User: The target is a bacterial XXXCH domain-containing protein.

Target sequence: MDFQTLKGNMDEVFERILDKTNHGEQPELKDAQEFVRLCRLLHMQASEEWAAEAEDFAHLAEKFLQVLKEDDLQESIVIVESLDAAKDYCHRMFSL

Starting nanobody, numbered sequentially along the chain: EVQLVESGGGLVQPGGSLRLSCAASGRTFGIIAMGWFRQAPGKGRELVASIDLDDGRTYYPDSVEGRFTISRDNAKRMVYLQMNSLRAEDTAVYYCAALAVNEDGTSSLYWGQGTQVTVSS

Here is the predicted structure of the unmutated complex.
């Protein structure tokens, strides 16, 4: 399904980002930009049941990109951890 | 503000076709995707088509795949929904939506007022 393809692409990009921050390294800017693009599309595709959560997730991803462009590695790591937690929450609550 | 105006709704018989149009105006800078949602009585709003305005990629749920087609006319700032092989369950208010990136880097969804589509014998 198109939604599952979008979700799969997001997972692949996020795993690269998470791998970098888990090793204390700056994520690639291209990966952050792609992740934000996919989160925005997910927000648009979200059903009414979880649309508010999808919007919040997209805004957190947008903040991550902003902080990454400012070269703040510590804050980037914190936000990526927050994104990871938010992803797990959505999976548990909405079977995403 | 992004402003969206839908048109083309109406009454159609099962098996018929209808074409919806959406004109974007106002702050159109920053629109990165557009789509169509529908809301039937007593149900939540659901996406039925979207198009990424950068690469032209489209998405459809299974319920309309092969029957609905989204398209764009960049010169006219228009997005269309061609609906073929219409069924009674397609009866709903159809909303145009646009995803736009604000100057602060956040994104927002903007909605039209909706146009009624009724599929009835």
């Amino acid at each position: 399904m198109d939604f599952q393809t979008l979700k799969g692409n997001m997972d692949e990009v996020f795993e690269r980002i998470l791998d970098k921050t888990n090793h204390g390294e700056q994520p690639e800017l291209k990966d952050a930009q792609e992740f934000v693009r996919l989160c925005r599309l997910l927000h648009m595709q979200a059903s009414e049941e979880w649309a508010a959560e999808a919007e919040d997730f997209a805004h957190l991803a947008e903040k991550f990109l902003q902080v990454l462009k400012e070269d703040d590695l510590q804050e980037s790591i914190v936000i990526v951890e927050s994104l990871d937690a938010a992803k797990d929450y959505c999976h548990r609550m909405f079977s995403l | 503000e992004v402003q969206l105006v839908e048109s083309g709704g109406g009454l159609v018989q099962p098996g018929g076709s209808l074409r919806l149009s959406c004109a974007a105006s106002g702050r159109t800078f920053g629109i990165i995707a557009m789509g169509w949602f529908r809301q039937a009585p007593g149900k939540g709003r659901e996406l039925v088509a979207s198009i990424d305005l950068d690469d032209g990629r489209t998405y459809y749920p299974d319920s309309v795949e092969g029957r609905f087609t989204i398209s764009r006319d960049n010169a006219k700032r228009m997005v269309y929904l061609q609906m073929n092989s219409l069924r009674a369950e397609d009866t709903a208010v159809y909303y145009c939506a646009a995803l736009a990136v604000n100057e602060d880097g956040t994104s927002s969804l903007y909605w039209g007022q909706g146009t009624q589509v009724t599929v009835s014998s």

Advisor: Every structure and binding outcome here is a computed prediction, not a measurement.

User: Briefly: A97P and binding?

Advisor: No predicted effect. In the binder's CDR3, alanine and proline alike only graze the target's Met44. The starting sequence remains the working design.

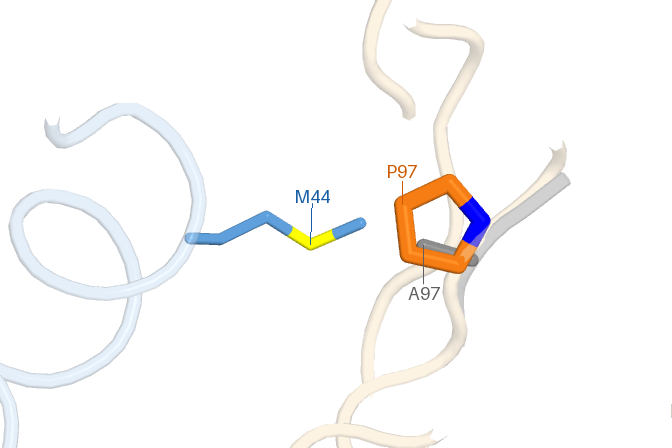
A97P beside Met44, with the old side chain gray, the new one orange and target residues blue. Each close-up shows one of several predicted models, with close polar atoms joined by dashes; the text goes by what most predictions agree on, which may be fewer bonds.

User: I'm worried T106I might wreck binding. Should I be?

Advisor: No, it should enhance it. Thr106 in CDR3 merely brushes the target's His59 and Glu62, while isoleucine packs against His59. That larger nonpolar surface probably outweighs two losses elsewhere: binder Ile32's packing on target Arg40 and binder Asp52's salt bridge to target Arg37. This mutant becomes the working design.

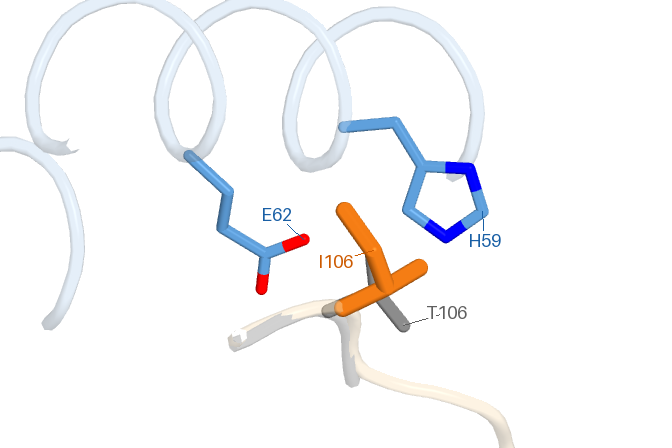
T106I with target His59 and Glu62.

User: Would the L109F mutant bind less well than the working design?

Advisor: Yes, it is predicted to bind less well. Both side chains at this CDR3 position lie against the target's His43 and Met44, so the ring gains no new partner. Binder Ile32 regains target Arg40, while binder Tyr59 loses target Met1. The contacts give no clear cause. Leu109 stays.

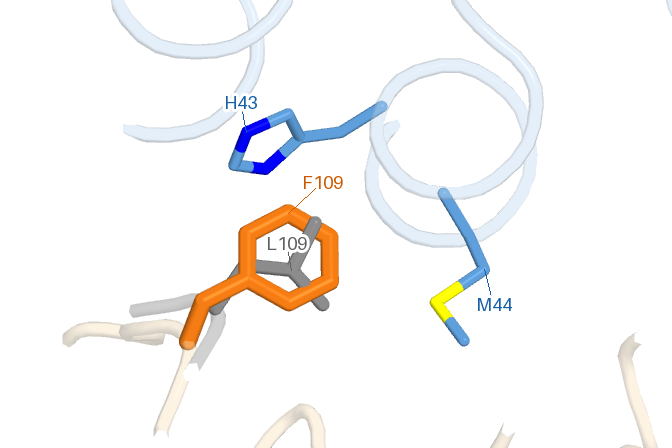
L109F with target His43 and Met44.

User: What does D52E do to binding?

Advisor: Nothing appreciable is predicted. Asp52 in CDR2 has no lasting contact, whereas the longer glutamate forms a salt bridge with the target's Arg37 and rests on its Leu41. These apparently add little, and Asp52 stays.

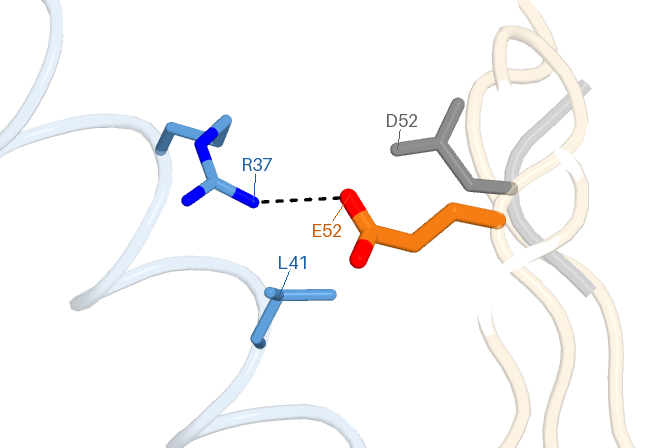
D52E with target Arg37 and Leu41.

User: Should I worry about S107N?

Advisor: Yes, binding is predicted to worsen sharply. Ser107 in CDR3 hydrogen-bonds through its backbone to the target's His59 and Glu62, and through its hydroxyl to Glu62. With asparagine, no reliable binding pose emerges, so the exact problem is unclear. Serine is retained.

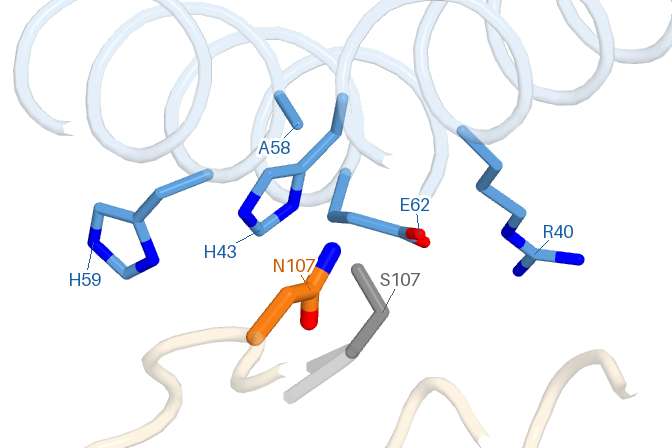
S107N with target Arg40, His43, Ala58, His59 and Glu62.

User: Would D55N+R57D bind less well than the working design?

Advisor: No, it is expected to bind better. In CDR2, position 55 has no stable contact before or after. Arg57, however, sits near the target's equally positive Arg37, and aspartate removes that pairing without forming a steady contact itself. Relieved repulsion is plausible, though neither substitution is tested alone. Both enter the working design.

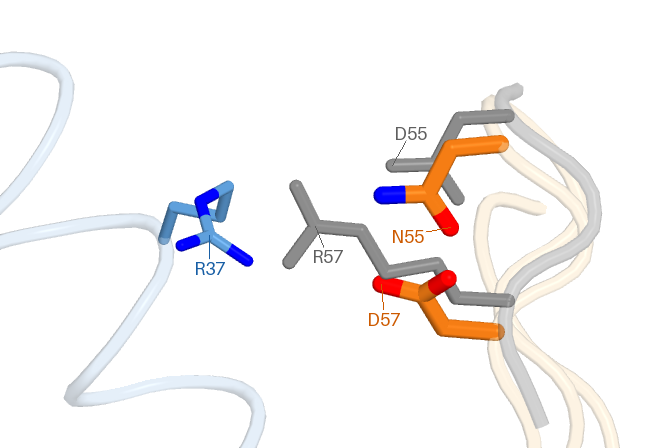
D55N+R57D with target Arg37.

User: Briefly: A97Y and binding?

Advisor: It impairs predicted binding severely, leaving no dependable pose. Ala97 only skims the target's Met44. Since compact proline is tolerated here, there may simply be no room for tyrosine. Alanine stays.

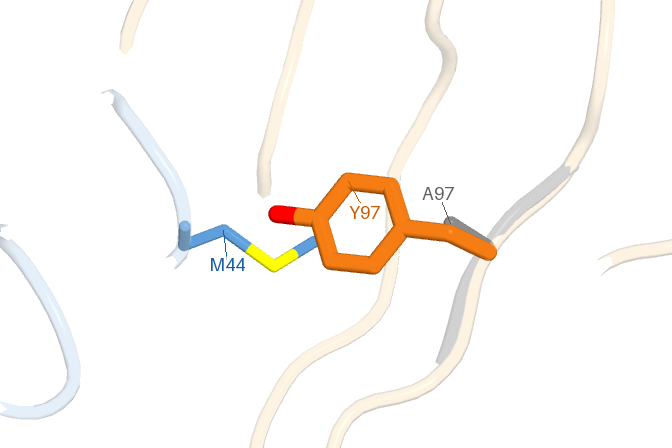
A97Y laid onto the earlier design's pose, beside target Met44.

User: I'm worried Y59I might hurt binding. Should I be?

Advisor: Yes, binding is predicted to weaken. The binder's Tyr59, in CDR2, spans the target's Met1, Asp2 and Gln45. Isoleucine keeps only Gln45, probably lacking the ring's reach. Tyrosine remains.

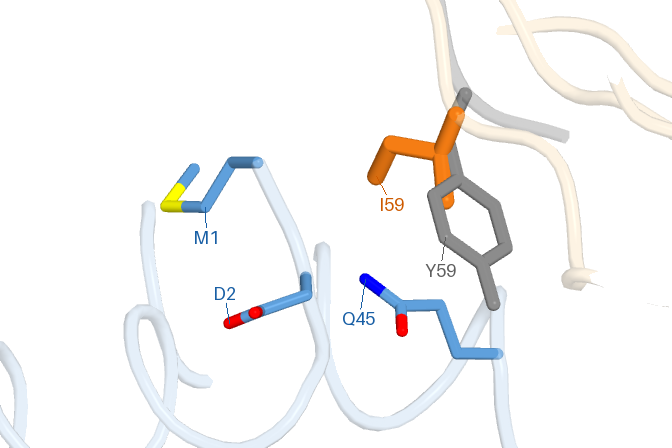
Y59I with target Met1, Asp2 and Gln45.

User: Would I32V+V101W bind less well than the working design?

Advisor: Yes, far less well in the prediction. Position 32 in CDR1 grazes the target's Arg40 either way, and position 101 in CDR3 still packs against it. But binder Gly105 loses its backbone hydrogen bond to Arg40. Bulky tryptophan may displace the loop, though the substitutions cannot be judged separately. Neither is kept.

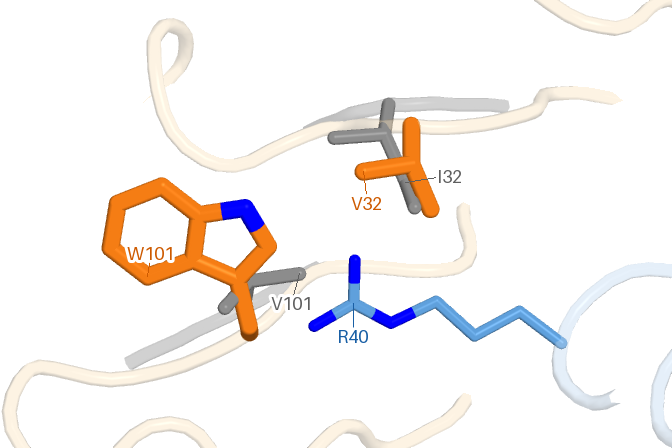
I32V+V101W with target Arg40.

User: How does I106S affect binding?

Advisor: It is predicted to impair it. Isoleucine's packing on the target's His59 gives way to faint contact with His59 and Glu62, much as with threonine. This suggests that small polar side chains cover the histidine poorly. Ile106 stays.

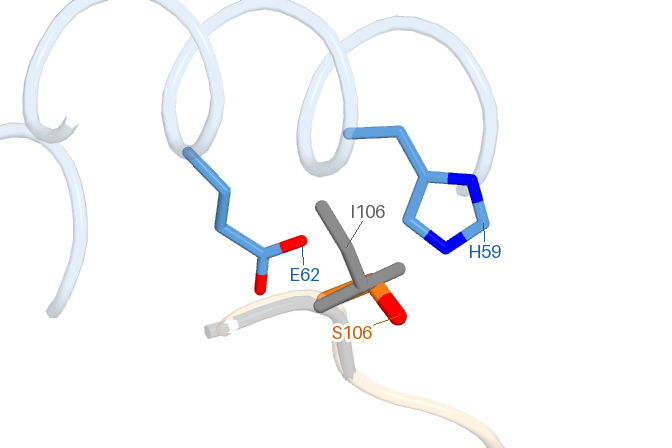
I106S with target His59 and Glu62.

User: Is G105F cause for concern?

Advisor: Yes, modelled binding worsens. This CDR3 position keeps its backbone hydrogen bond to the target's Arg40, and the ring adds no packing. The contacts don't explain the decline; perhaps the loop needs glycine's conformational freedom. Gly105 is retained.

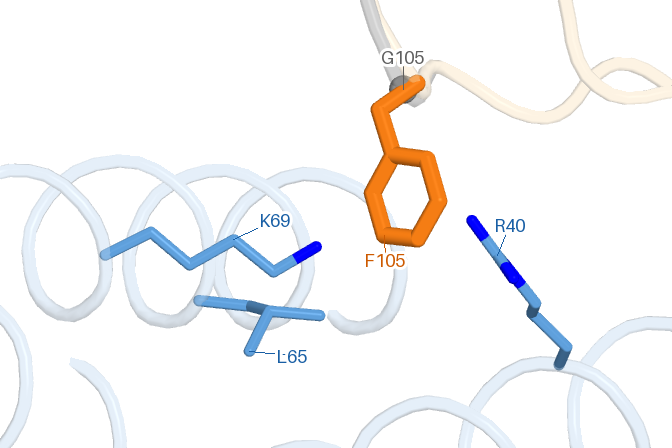
G105F with target Arg40, Leu65 and Lys69.

User: Would the I106L mutant bind less well than the working design?

Advisor: No, about as well, by prediction. Leucine still covers the target's His59 and also reaches its Lys63. Binder Asp104 gains a backbone hydrogen bond to target Gln66, while binder Gly105 loses its bond to target Arg40. Either hydrophobic side chain seems to serve, and isoleucine stays.

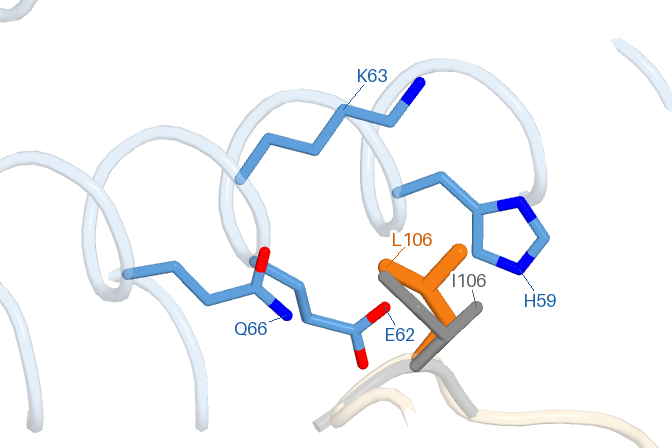
I106L with target His59, Glu62, Lys63 and Gln66.

User: Briefly: L109K and binding?

Advisor: It improves predicted binding. Leucine only packs on the target's His43 and Met44. Lysine keeps the Met44 packing and hydrogen-bonds to the target backbone at His43, Met44 and Ala46. A helix ends here, and its exposed carbonyls probably suit a positive amino group. Binder Ala33 also gains packing on target Met44, binder Phe37 on target Gln45, and binder Arg45 forms a backbone-to-backbone hydrogen bond with target Glu48. Lys109 joins the working design.

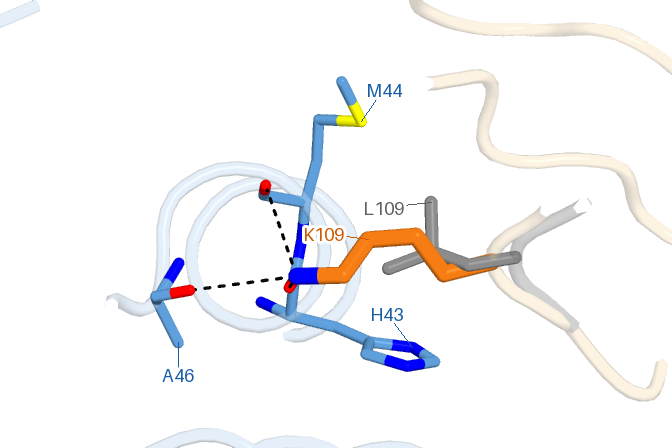
L109K with target His43, Met44 and Ala46.

User: I'm worried S107D might wreck binding. Should I be?

Advisor: No, predicted binding is about unchanged. Like serine, aspartate hydrogen-bonds to the target's His43 and keeps the backbone bonds to His59 and Glu62. It adds a bond to His59 and packing on Arg40 and Glu62, but trades serine's side-chain bond to Glu62 for a like-charge pairing. Elsewhere, binder Lys109 gains packing on target His43, and binder Ser50 loses its bond to target Gln45. These changes seem to cancel, and size alone cannot explain asparagine's much poorer result. Ser107 stays.

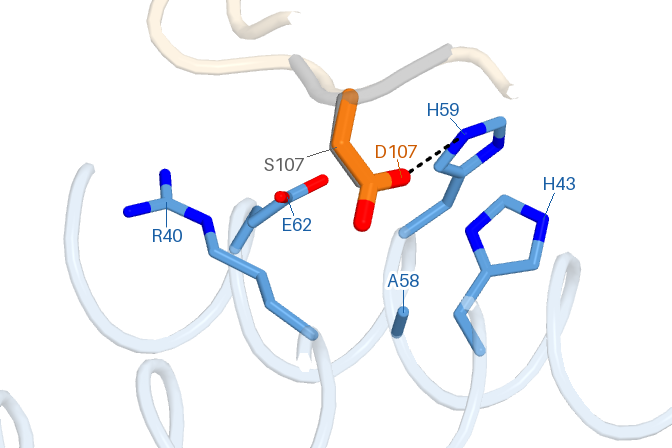
S107D with target Arg40, His43, Ala58, His59 and Glu62.

User: Would D52E weaken the working design as it now stands?

Advisor: No, it is expected to bind about as well. Aspartate hardly reaches the target's Arg37; glutamate again makes the salt bridge and packs on target Leu41, while binder Ser107 loses its bond to target His43. With no net gain, Asp52 remains.

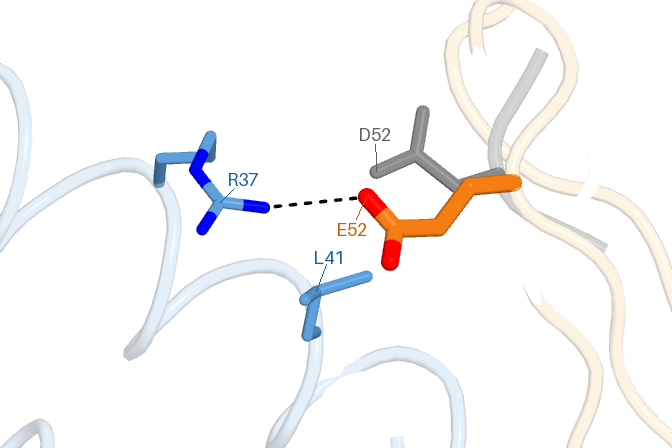
D52E with target Arg37 and Leu41.

User: What about I32F+K109M and binding?

Advisor: Predicted binding falls steeply. Phe32 packs on the target's Arg40 as isoleucine does. Met109 lies against target His43 and Met44 but cannot make lysine's hydrogen bonds. Binder Phe37 and Ser50 also lose target Gln45, and binder Arg45 loses its backbone pairing with target Glu48. Removing lysine probably matters, but Phe32 may contribute too. Neither substitution is kept.

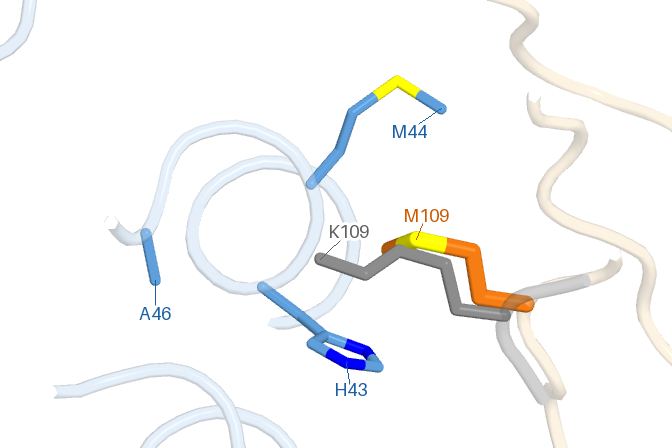
K109M with target His43, Met44 and Ala46.

User: Should I worry about S50Y+Y59F?

Advisor: Yes, predicted binding is far weaker, and the pose shifts. In CDR2, Ser50's hydrogen bond to the target's Gln45 gives way to tyrosine packing on Arg40, Leu41 and Met44. Phe59 keeps target Met1 but exchanges Asp2 and Gln45 for Leu41. New salt bridges link binder Asp52 and Asp54 to target Arg40, and binder Asp57 to target Arg37. Yet binder Ala33 loses target Met44, Phe37 loses Gln45, and Arg45 loses its backbone pairing with Glu48. Added bulk at 50 may force the shift, but neither substitution is isolated. Both are dropped.

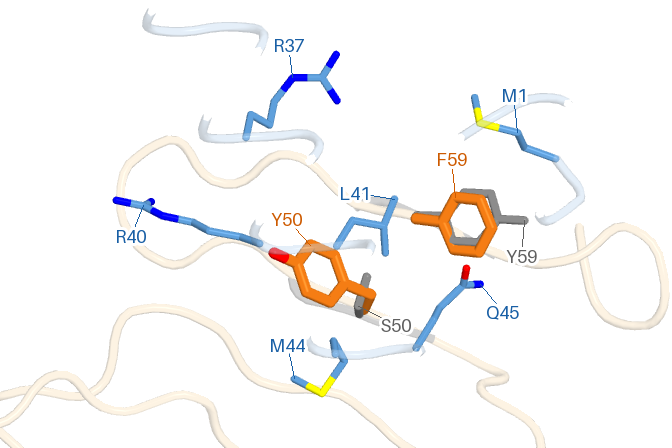
S50Y+Y59F, with the old binder laid onto the new pose, beside target Met1, Arg37, Arg40, Leu41, Met44 and Gln45.

User: Which design comes out best?

Advisor: The one carrying D55N+R57D+T106I+L109K. It has a confidently modelled interface and is predicted to bind far better than the start.

Final sequence: EVQLVESGGGLVQPGGSLRLSCAASGRTFGIIAMGWFRQAPGKGRELVASIDLDNGDTYYPDSVEGRFTISRDNAKRMVYLQMNSLRAEDTAVYYCAALAVNEDGISSKYWGQGTQVTVSS

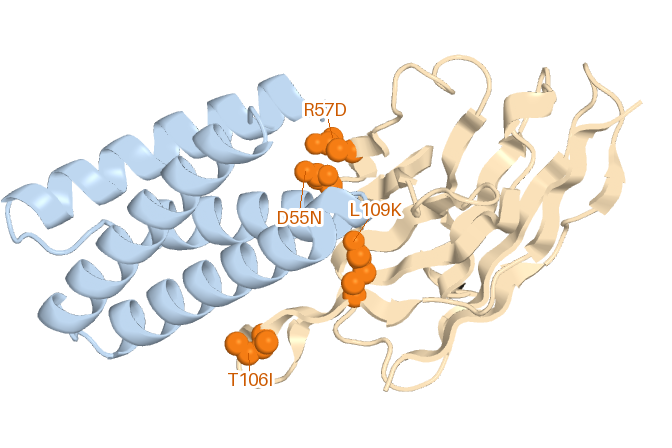
The final complex, target pale blue and binder pale orange, with side chains that differ from the start as orange spheres.

User: What does this target want from a binder?

Advisor: The predictions favor a CDR3 fitted against the target's two contacted helices: glycine at 105, isoleucine or leucine at 106 against His59, serine or aspartate at 107 bonding to His43, His59 and Glu62, and lysine at 109 for the backbone at His43, Met44 and Ala46.

Around that core, the favored design packs binder Ile32, Leu99 and Val101 on target Arg40. Binder Ala33, Phe37, Leu47 and Ser50 meet the target's Met44–Gln45 patch, Tyr59 spans target Met1, Asp2 and Gln45, and binder Arg45 holds target Glu48 through its backbone.

The predictions disfavor aromatic rings at 97, 105 and 109, small polar residues at 106, asparagine at 107, isoleucine at 59 and probably positive charge facing target Arg37. Bulk at 32, 50 or 101 is suspect, though seen only in paired substitutions. Extra salt bridges alone bring no predicted gain.